Q: The target is phosphoglycerate mutase from Alphaproteobacteria: MRLILMRHAKSDWSLDQEDHERPLNPRGKASAHILGEWLRAESYLPDEVLCSTSERTRETLALLQLTAPVRFERDLYLGSPEVLLDVLRGATGRVVLMLGHNPGIAALAARLTDIRPSHVRFRDYPTGATLIVDFDTADWADLLPGTGHARDFVIPRELMSV

The starting nanobody, numbered sequentially like the target: DVQLVESGGGLVQAGGSLGLSCAASGTNIGGDIMGWYRQAPGKQREMVATSVDEDIIAYADSAKGRFTISRDNAKNTVYLQMNSLKPEDTAVYYCNYLKSIRRVEYQSYWGQGTQVTVSS

Predicted starting complex, target first:
Amino acid sequence: MRLILMRHAKSDWSLDQEDHERPLNPRGKASAHILGEWLRAESYLPDEVLCSTSERTRETLALLQLTAPVRFERDLYLGSPEVLLDVLRGATGRVVLMLGHNPGIAALAARLTDIRPSHVRFRDYPTGATLIVDFDTADWADLLPGTGHARDFVIPRELMSV
Amino acid sequence: DVQLVESGGGLVQAGGSLGLSCAASGTNIGGDIMGWYRQAPGKQREMVATSVDEDIIAYADSAKGRFTISRDNAKNTVYLQMNSLKPEDTAVYYCNYLKSIRRVEYQSYWGQGTQVTVSS
Repeated sequence: MRLILMRHAKSDWSLDQEDHERPLNPRGKASAHILGEWLRAESYLPDEVLCSTSERTRETLALLQLTAPVRFERDLYLGSPEVLLDVLRGATGRVVLMLGHNPGIAALAARLTDIRPSHVRFRDYPTGATLIVDFDTADWADLLPGTGHARDFVIPRELMSV
Repeated sequence: DVQLVESGGGLVQAGGSLGLSCAASGTNIGGDIMGWYRQAPGKQREMVATSVDEDIIAYADSAKGRFTISRDNAKNTVYLQMNSLKPEDTAVYYCNYLKSIRRVEYQSYWGQGTQVTVSS
């Protein structure tokens, strides 16, 4: 089974809005679009999406331009890594995208991997950071921390010509 | 009614250059995501270059160093300059416009395509 673990793209702090309703900024929109193209180019295509209910995660997802079924989960909104893992254990797809927030997403990524990826930005998991991790288990309900094999890790900066 | 019209395709020898343009109508492309894609026979459509505002640009590895995307928001037009063309660049080239419709809602528009043929 495969998990694609993504933190939402860069958000807009210039507006006086509630946190849950905060949208992406222009760089975040570009980042989300490019991440979608990267997923397609690498054939990292999910068959199930678990997405936080917030504006910035929903907008990130929209710009990925995926065709997989989506479940919007309030528990992914600023959830602890324990809550995120509980939501993940309810998944039924073979390739699952989870789209959420720090610090929970960064913490979950570290807990799931057997060997920490060597990427310098893995620990802080910046906006748009995306981990591809494989598990030998046949059922998400049986997922154990520390058993994931990291296959790829990218940040949007690496995909864009700046 | 949003329409995109590509032009500038044609036949060129390997090592040559072509400039493509995509004129948009029925919309204002400023601030929206524009891109160039290509589809060779029997292959899936692939991104070649994308632009968000004038400052944010990405290229596929196959295009880096040879192709340049640019835009003129006043003319509502996006460009692709293709240099050092190779036979494997032969494809129909499409302009794509990803328009923001509402919060968290986007709609993709495509042009009809322009054929680029690179002979060896």

A: All structures and binding effects here are predicted; no binder has been made or tested.

Q: Would you expect the nanobody mutations isoleucine 33 to serine and valine 104 to glutamine to destabilise the complex?

A: Yes, greatly, in the prediction. Ser33 in CDR1 adds a hydrogen bond to target His33. Gln104 in CDR3 bonds to target Glu55 but leaves Glu59. The new bonds may not repay the lost hydrophobic surface.

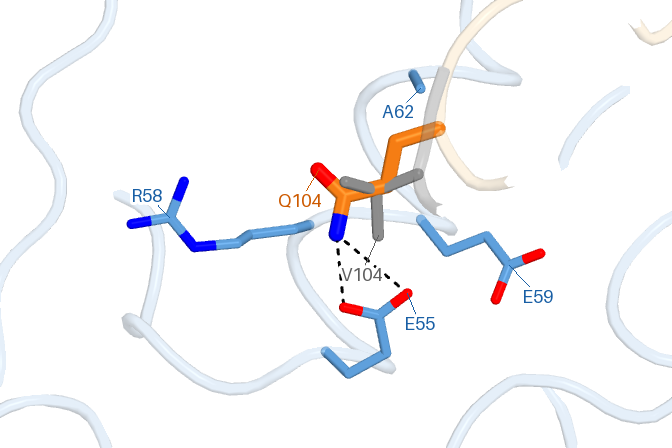
Valine 104 to glutamine near target Glu55, Arg58 and Glu59, with the old side chain gray, the new orange and target residues blue. Only one of the repeated predictions is pictured each time, with dashes for its possible hydrogen bonds; the text goes by what most predictions agree on, which may be fewer bonds.

Q: Would isoleucine 33 to asparagine with isoleucine 57 to histidine mature affinity?

A: No, predicted affinity erodes sharply. Ile33 rests against target His33, and Ile57 in CDR2 grazes target Met160. The mutant cannot be placed reliably, so contacts offer no explanation.

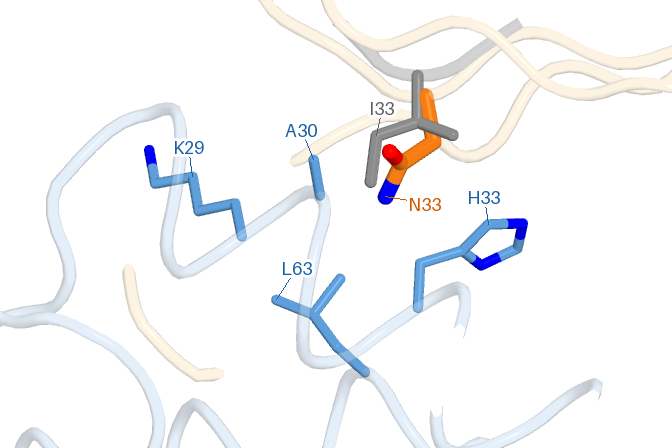
Isoleucine 33 to asparagine near target Ala30 and His33.

Q: Is the variant with isoleucines 33 and 56 both changed to tyrosine predicted to bind more strongly?

A: No, it appears far weaker. Tyr33 adds target Ala30 to its contacts and Tyr56 adds Pro26, but the binder's Thr50 loses target Ile34. The larger rings may shift the fit.

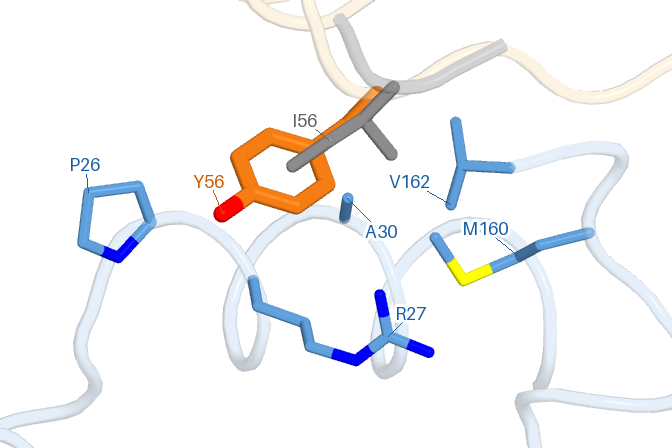
Isoleucine 56 to tyrosine near target Pro26, Arg27, Ala30 and Met160.

Q: Is binding lost with tyrosine 59 to histidine and arginine 103 to leucine?

A: No, predicted binding is preserved. Neither residue at 59 makes lasting contact. Leu103 still touches target Glu55 without arginine's salt bridge, suggesting that the charge pair is dispensable.

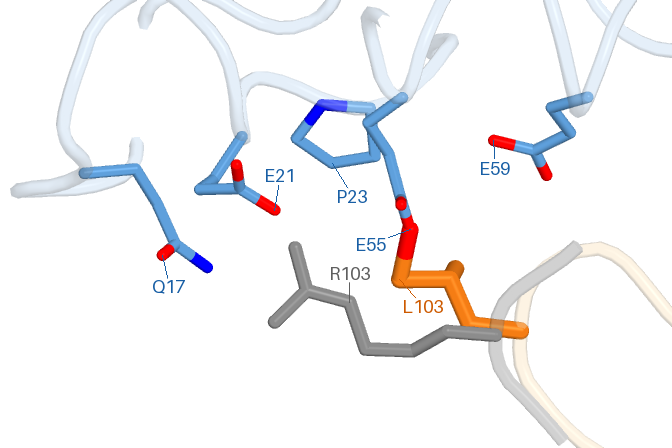
Arginine 103 to leucine near target Glu55.

Q: Tell me what isoleucine 57 to lysine, tyrosine 59 to leucine and arginine 103 to glutamine do to affinity.

A: They leave predicted affinity about unchanged. Lys57 stays peripheral, and Leu59 makes a backbone hydrogen bond to target Ser161. Gln103 keeps contact with target Glu55 but loses the salt bridge.

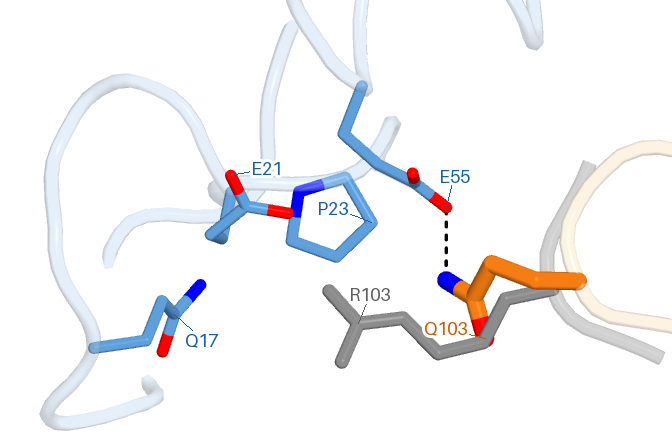
Arginine 103 to glutamine near target Pro23 and Glu55.

Q: Assess whether threonine 50 to serine, tyrosine 59 to tryptophan and arginine 103 to glutamine damage binding.

A: They don't; modelled binding is stable. Ser50 trades packing against target His33 and Ile34 for a hydrogen bond to His33, and Trp59 reaches target Ser161. Gln103 again gives up the salt bridge.

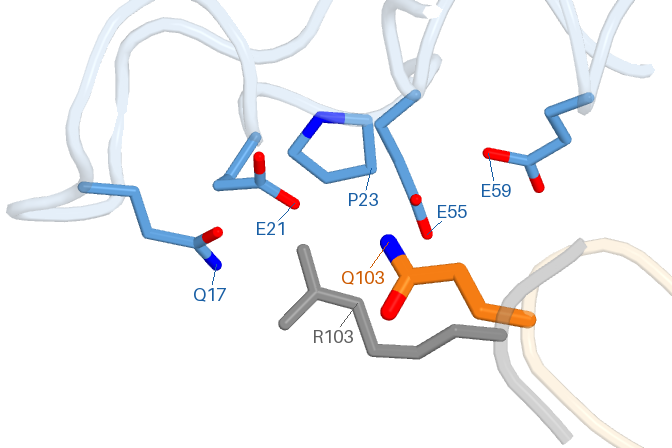
Arginine 103 to glutamine near target Glu55 and Glu59.

Q: Would you expect valine 52 to tyrosine, tyrosine 59 to histidine and serine 108 to arginine to destabilise the complex?

A: No, it is predicted to be stabilised, and this becomes the parent. In CDR2, Val52 touches only target Ala30, whereas Tyr52 also reaches Met160 and His33, hydrogen-bonding to the latter. His59 skims the target's C-terminus. Arg108 forms a salt bridge with target Glu37, though near the like-charged Arg40. Tyrosine's reach plausibly helps, but the mutations cannot be credited separately.

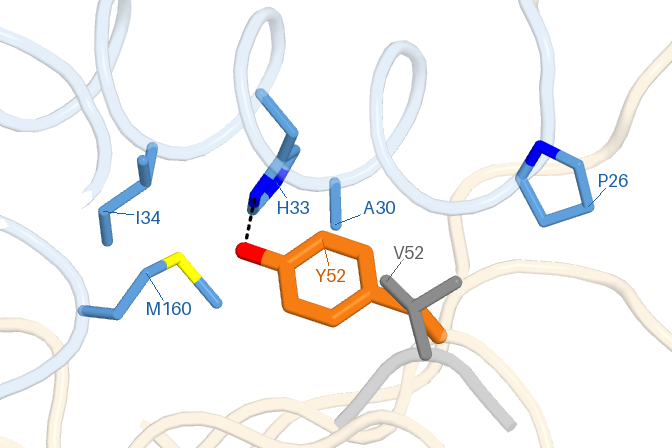
Valine 52 to tyrosine near target Ala30, His33 and Met160.

Q: Would isoleucine 56 to leucine with arginine 108 to threonine mature affinity?

A: Yes, predicted affinity matures, and both are carried into the new parent. Leu56, like isoleucine in the previous parent, makes only glancing contacts. Thr108 exchanges the salt bridge for a hydrogen bond to target Gln65, perhaps relieving repulsion from Arg40. The binder's His59 also gains a backbone hydrogen bond to target Ser161.

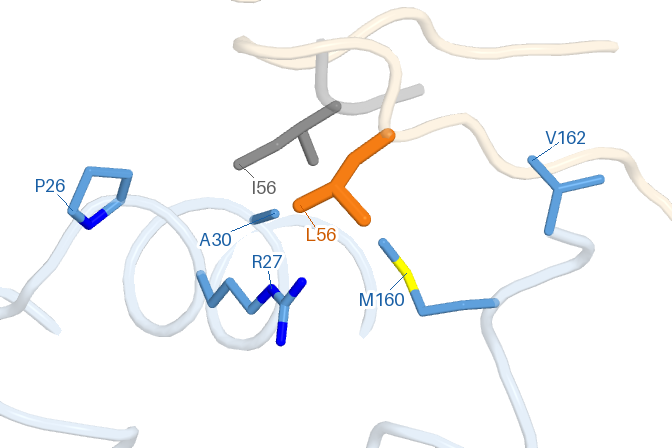
Isoleucine 56 to leucine near target Arg27, Ala30 and Met160.

Q: With isoleucine 33 to glutamine, tyrosine 52 to valine and isoleucine 57 to tyrosine, is binding predicted to strengthen?

A: No, it appears much weaker. No trustworthy arrangement emerges, so the cause is uncertain, but both Ile33 and Tyr52 contact target His33 in the parent.

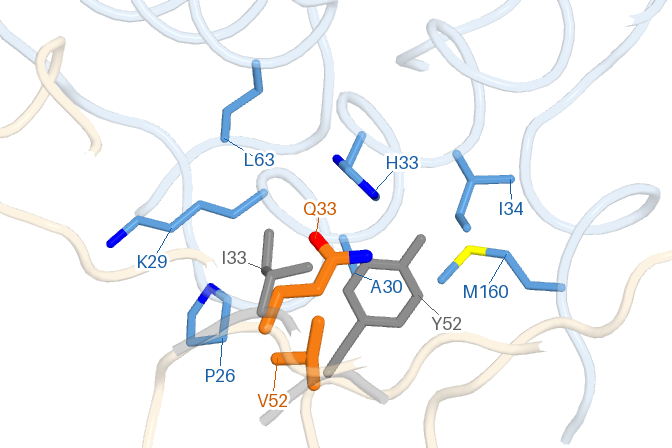
Tyrosine 52 to valine and isoleucine 33 to glutamine near target Ala30 and His33.

Q: Is binding lost with tyrosine 52 to phenylalanine, aspartate 55 to threonine and tyrosine 106 to valine?

A: Yes, predicted binding declines steeply. Phe52 lacks the hydroxyl that bonds to target His33, and Thr55 loses a faint contact with target Val162. In CDR3, Val106 drops the hydrogen bond to target Glu59 and hardly reaches Ala62 and Leu63. Either tyrosine's loss could matter.

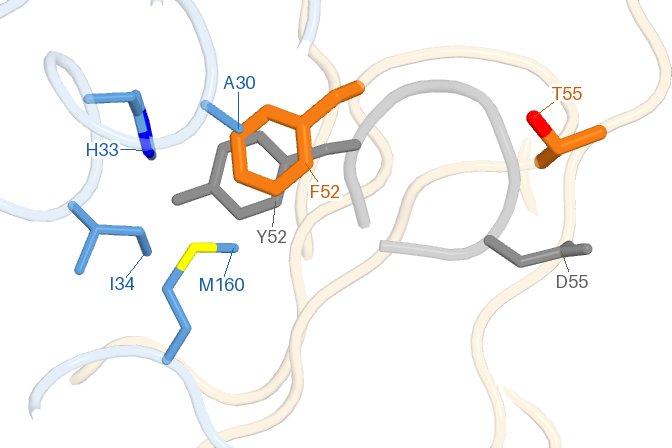
Tyrosine 52 to phenylalanine and aspartate 55 to threonine, with target Ala30, His33 and Ile34.

Q: Tell me what isoleucine 33 to threonine, isoleucine 57 to tyrosine and valine 104 to alanine do to affinity.

A: They lower predicted affinity. Thr33 and Ala104 keep the same partners with less hydrophobic surface. Tyr57 gains hydrogen bonds to target Ser161 and Val162, but the binder's His59 bond and Arg103 salt bridge disappear.

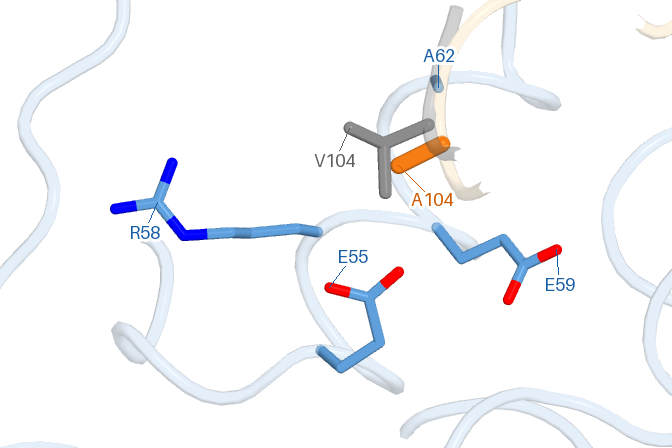
Valine 104 to alanine near target Arg58 and Glu59.

Q: Assess whether leucine 98 to tyrosine and arginine 103 to isoleucine damage binding.

A: They do; modelled binding suffers. Leu98 in CDR3 touches target Gln65; tyrosine adds Leu63 and a hydrogen bond to Ala62's backbone. Ile103 trades the salt bridge for contact with target Pro23. Tyr52 loses target Met160 and His59 loses Ser161, suggesting a shift in CDR2.

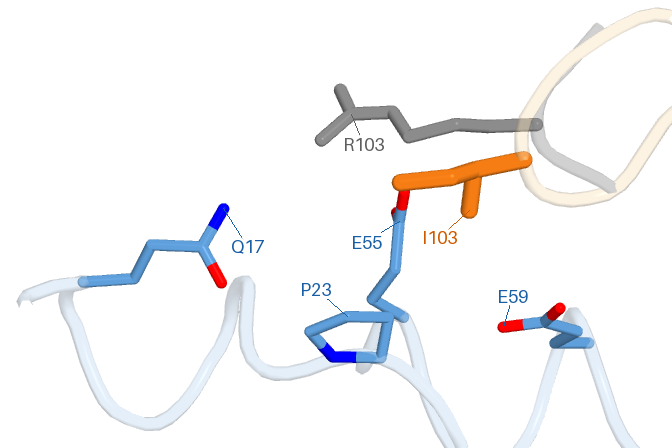
Arginine 103 to isoleucine near target Pro23 and Glu55.

Q: Would you expect tyrosine 52 to tryptophan and isoleucine 57 to tyrosine to destabilise the complex?

A: Yes, it is likely destabilised. Trp52 keeps the hydrogen bond to target His33 and adds contact with Ile34, while Tyr57 replaces His59 in bonding to target Ser161. These contacts don't explain the decline.

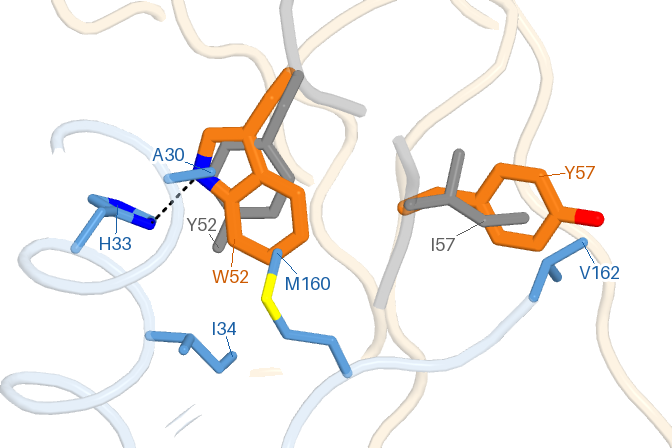
Tyrosine 52 to tryptophan and isoleucine 57 to tyrosine, with target His33, Met160 and Val162.

Q: Would leucine 98 to tyrosine with arginine 103 to threonine mature affinity?

A: No, predicted affinity erodes. Tyr98 touches only target Gln65, as leucine does. Thr103 meets target Pro23 and Glu55 without a salt bridge, and His59 loses its bond. Both trials with Tyr98 decline, casting suspicion on the ring.

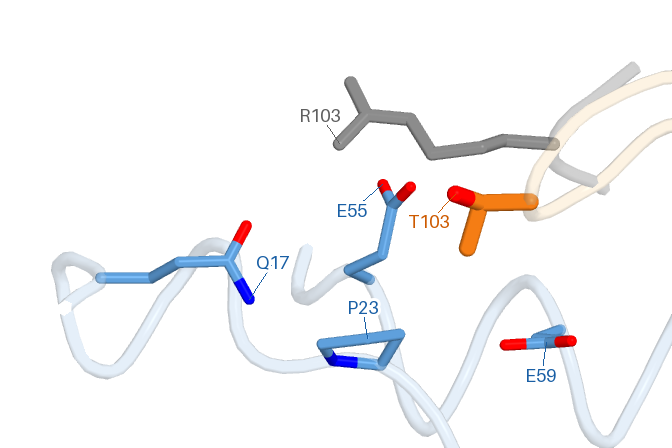
Arginine 103 to threonine near target Pro23 and Glu55.

Q: Is isoleucine 57 to threonine with arginine 103 to threonine predicted to bind more strongly?

A: No, it appears comparable. Thr57's backbone takes over the bond to target Ser161 from His59, and Thr103 stays against target Glu55. Tolerance of Thr103 here points further toward Tyr98 in the previous trial.

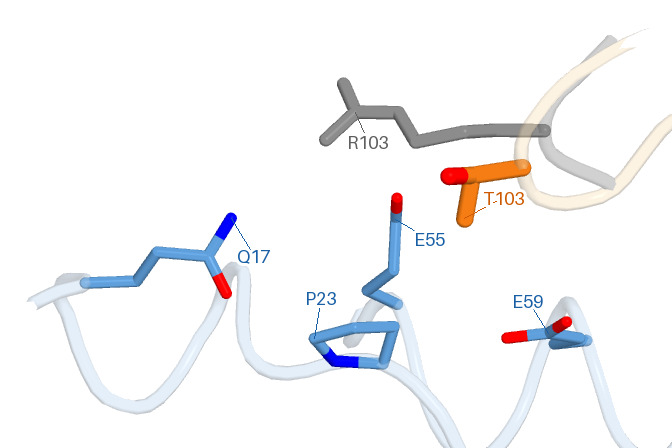
Arginine 103 to threonine near target Glu55 and Glu59.

Q: Is binding lost with tyrosine 52 to tryptophan and histidine 59 to tyrosine?

A: Yes, predicted binding declines. Tyr59 touches target Ser161 without the backbone bond. Trp52 again bonds to target His33 and reaches Ile34, so that bond apparently isn't enough; ring shape may matter too.

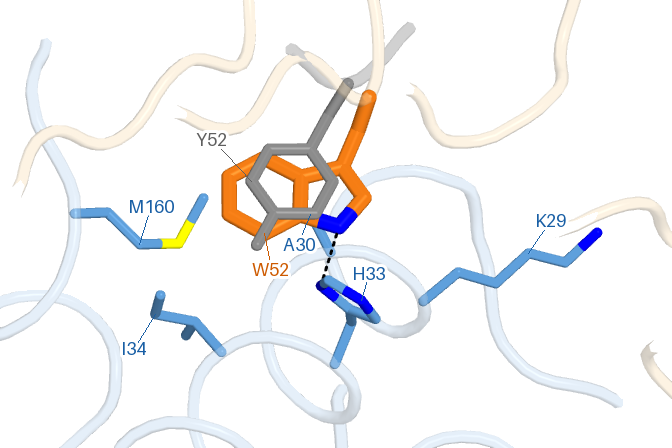
Tyrosine 52 to tryptophan near target Ala30, His33 and Ile34.

Q: Tell me what threonine 50 to leucine and tyrosine 52 to phenylalanine do to affinity.

A: They lower predicted affinity. Leu50 still meets target His33, but Phe52 retains only target Ala30, losing His33 and Met160. The bulkier leucine may crowd a ring that has no hydroxyl to anchor it.

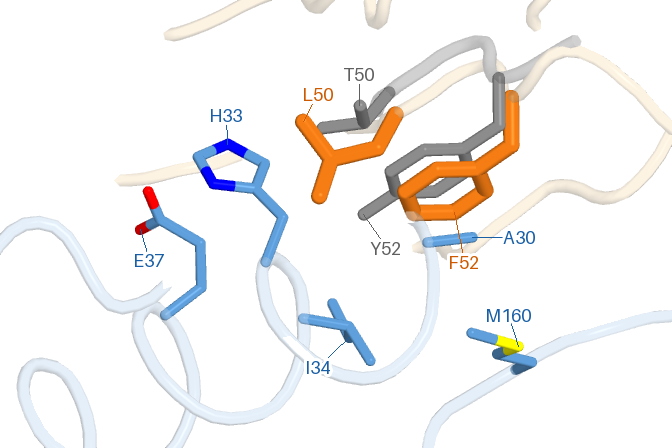
Tyrosine 52 to phenylalanine and threonine 50 to leucine near target Ala30 and His33.

Q: Assess whether threonine 50 to serine and tyrosine 52 to glutamine damage binding.

A: They do; modelled binding suffers. Ser50 only brushes target His33. Gln52 touches target Pro26 and bonds to Ala30's backbone, abandoning His33 and Met160. Thinner coverage of His33 may be the cost.

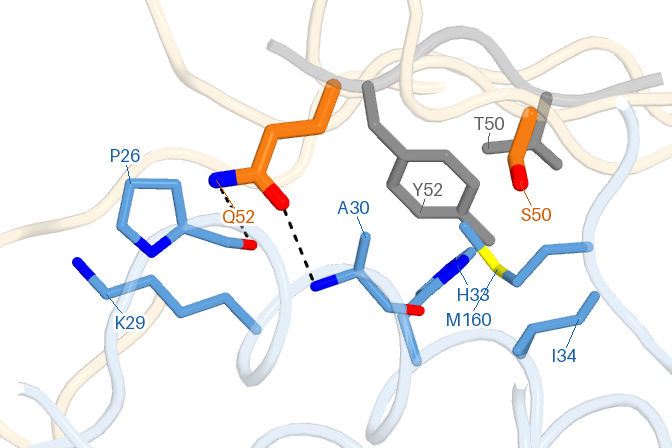
Tyrosine 52 to glutamine and threonine 50 to serine near target Pro26, Ala30 and His33.

Q: Which design is best overall?

A: The last parent, with Tyr52, Leu56, His59 and Thr108, is predicted to bind far better than the start, with a confidently modelled interface: DVQLVESGGGLVQAGGSLGLSCAASGTNIGGDIMGWYRQAPGKQREMVATSYDEDLIAHADSAKGRFTISRDNAKNTVYLQMNSLKPEDTAVYYCNYLKSIRRVEYQTYWGQGTQVTVSS

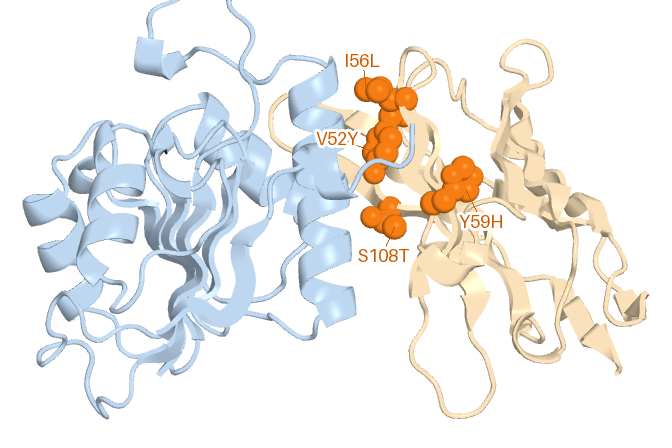
The final complex, target pale blue and binder pale orange, with side chains that differ from the start as orange spheres.

Q: What does this target want from a binder?

A: The predictions favor surrounding the target's helical His33 with Ile33, a small residue at 50 and Tyr52, which offers both a ring and a hydrogen bond. Framework Tyr37 and Met47 meet target Glu37, while Ala58 covers target Ile34 and Met160.

Along the target's second contacted helix, they favor compact, hydrophobic Val104 against Arg58 and Glu59, and Tyr106 bonding to Glu59 while covering Ala62 and Leu63. Leu98 and a small, neutral Thr108 suit target Gln65. Positions 57, 59 and 103 accept several side chains, and the salt bridge to target Glu55 seems optional.

Avoid replacing Ile33 or Tyr52, or putting tyrosine at 98: every such variant is predicted to bind more weakly than its parent, although each also carries other mutations.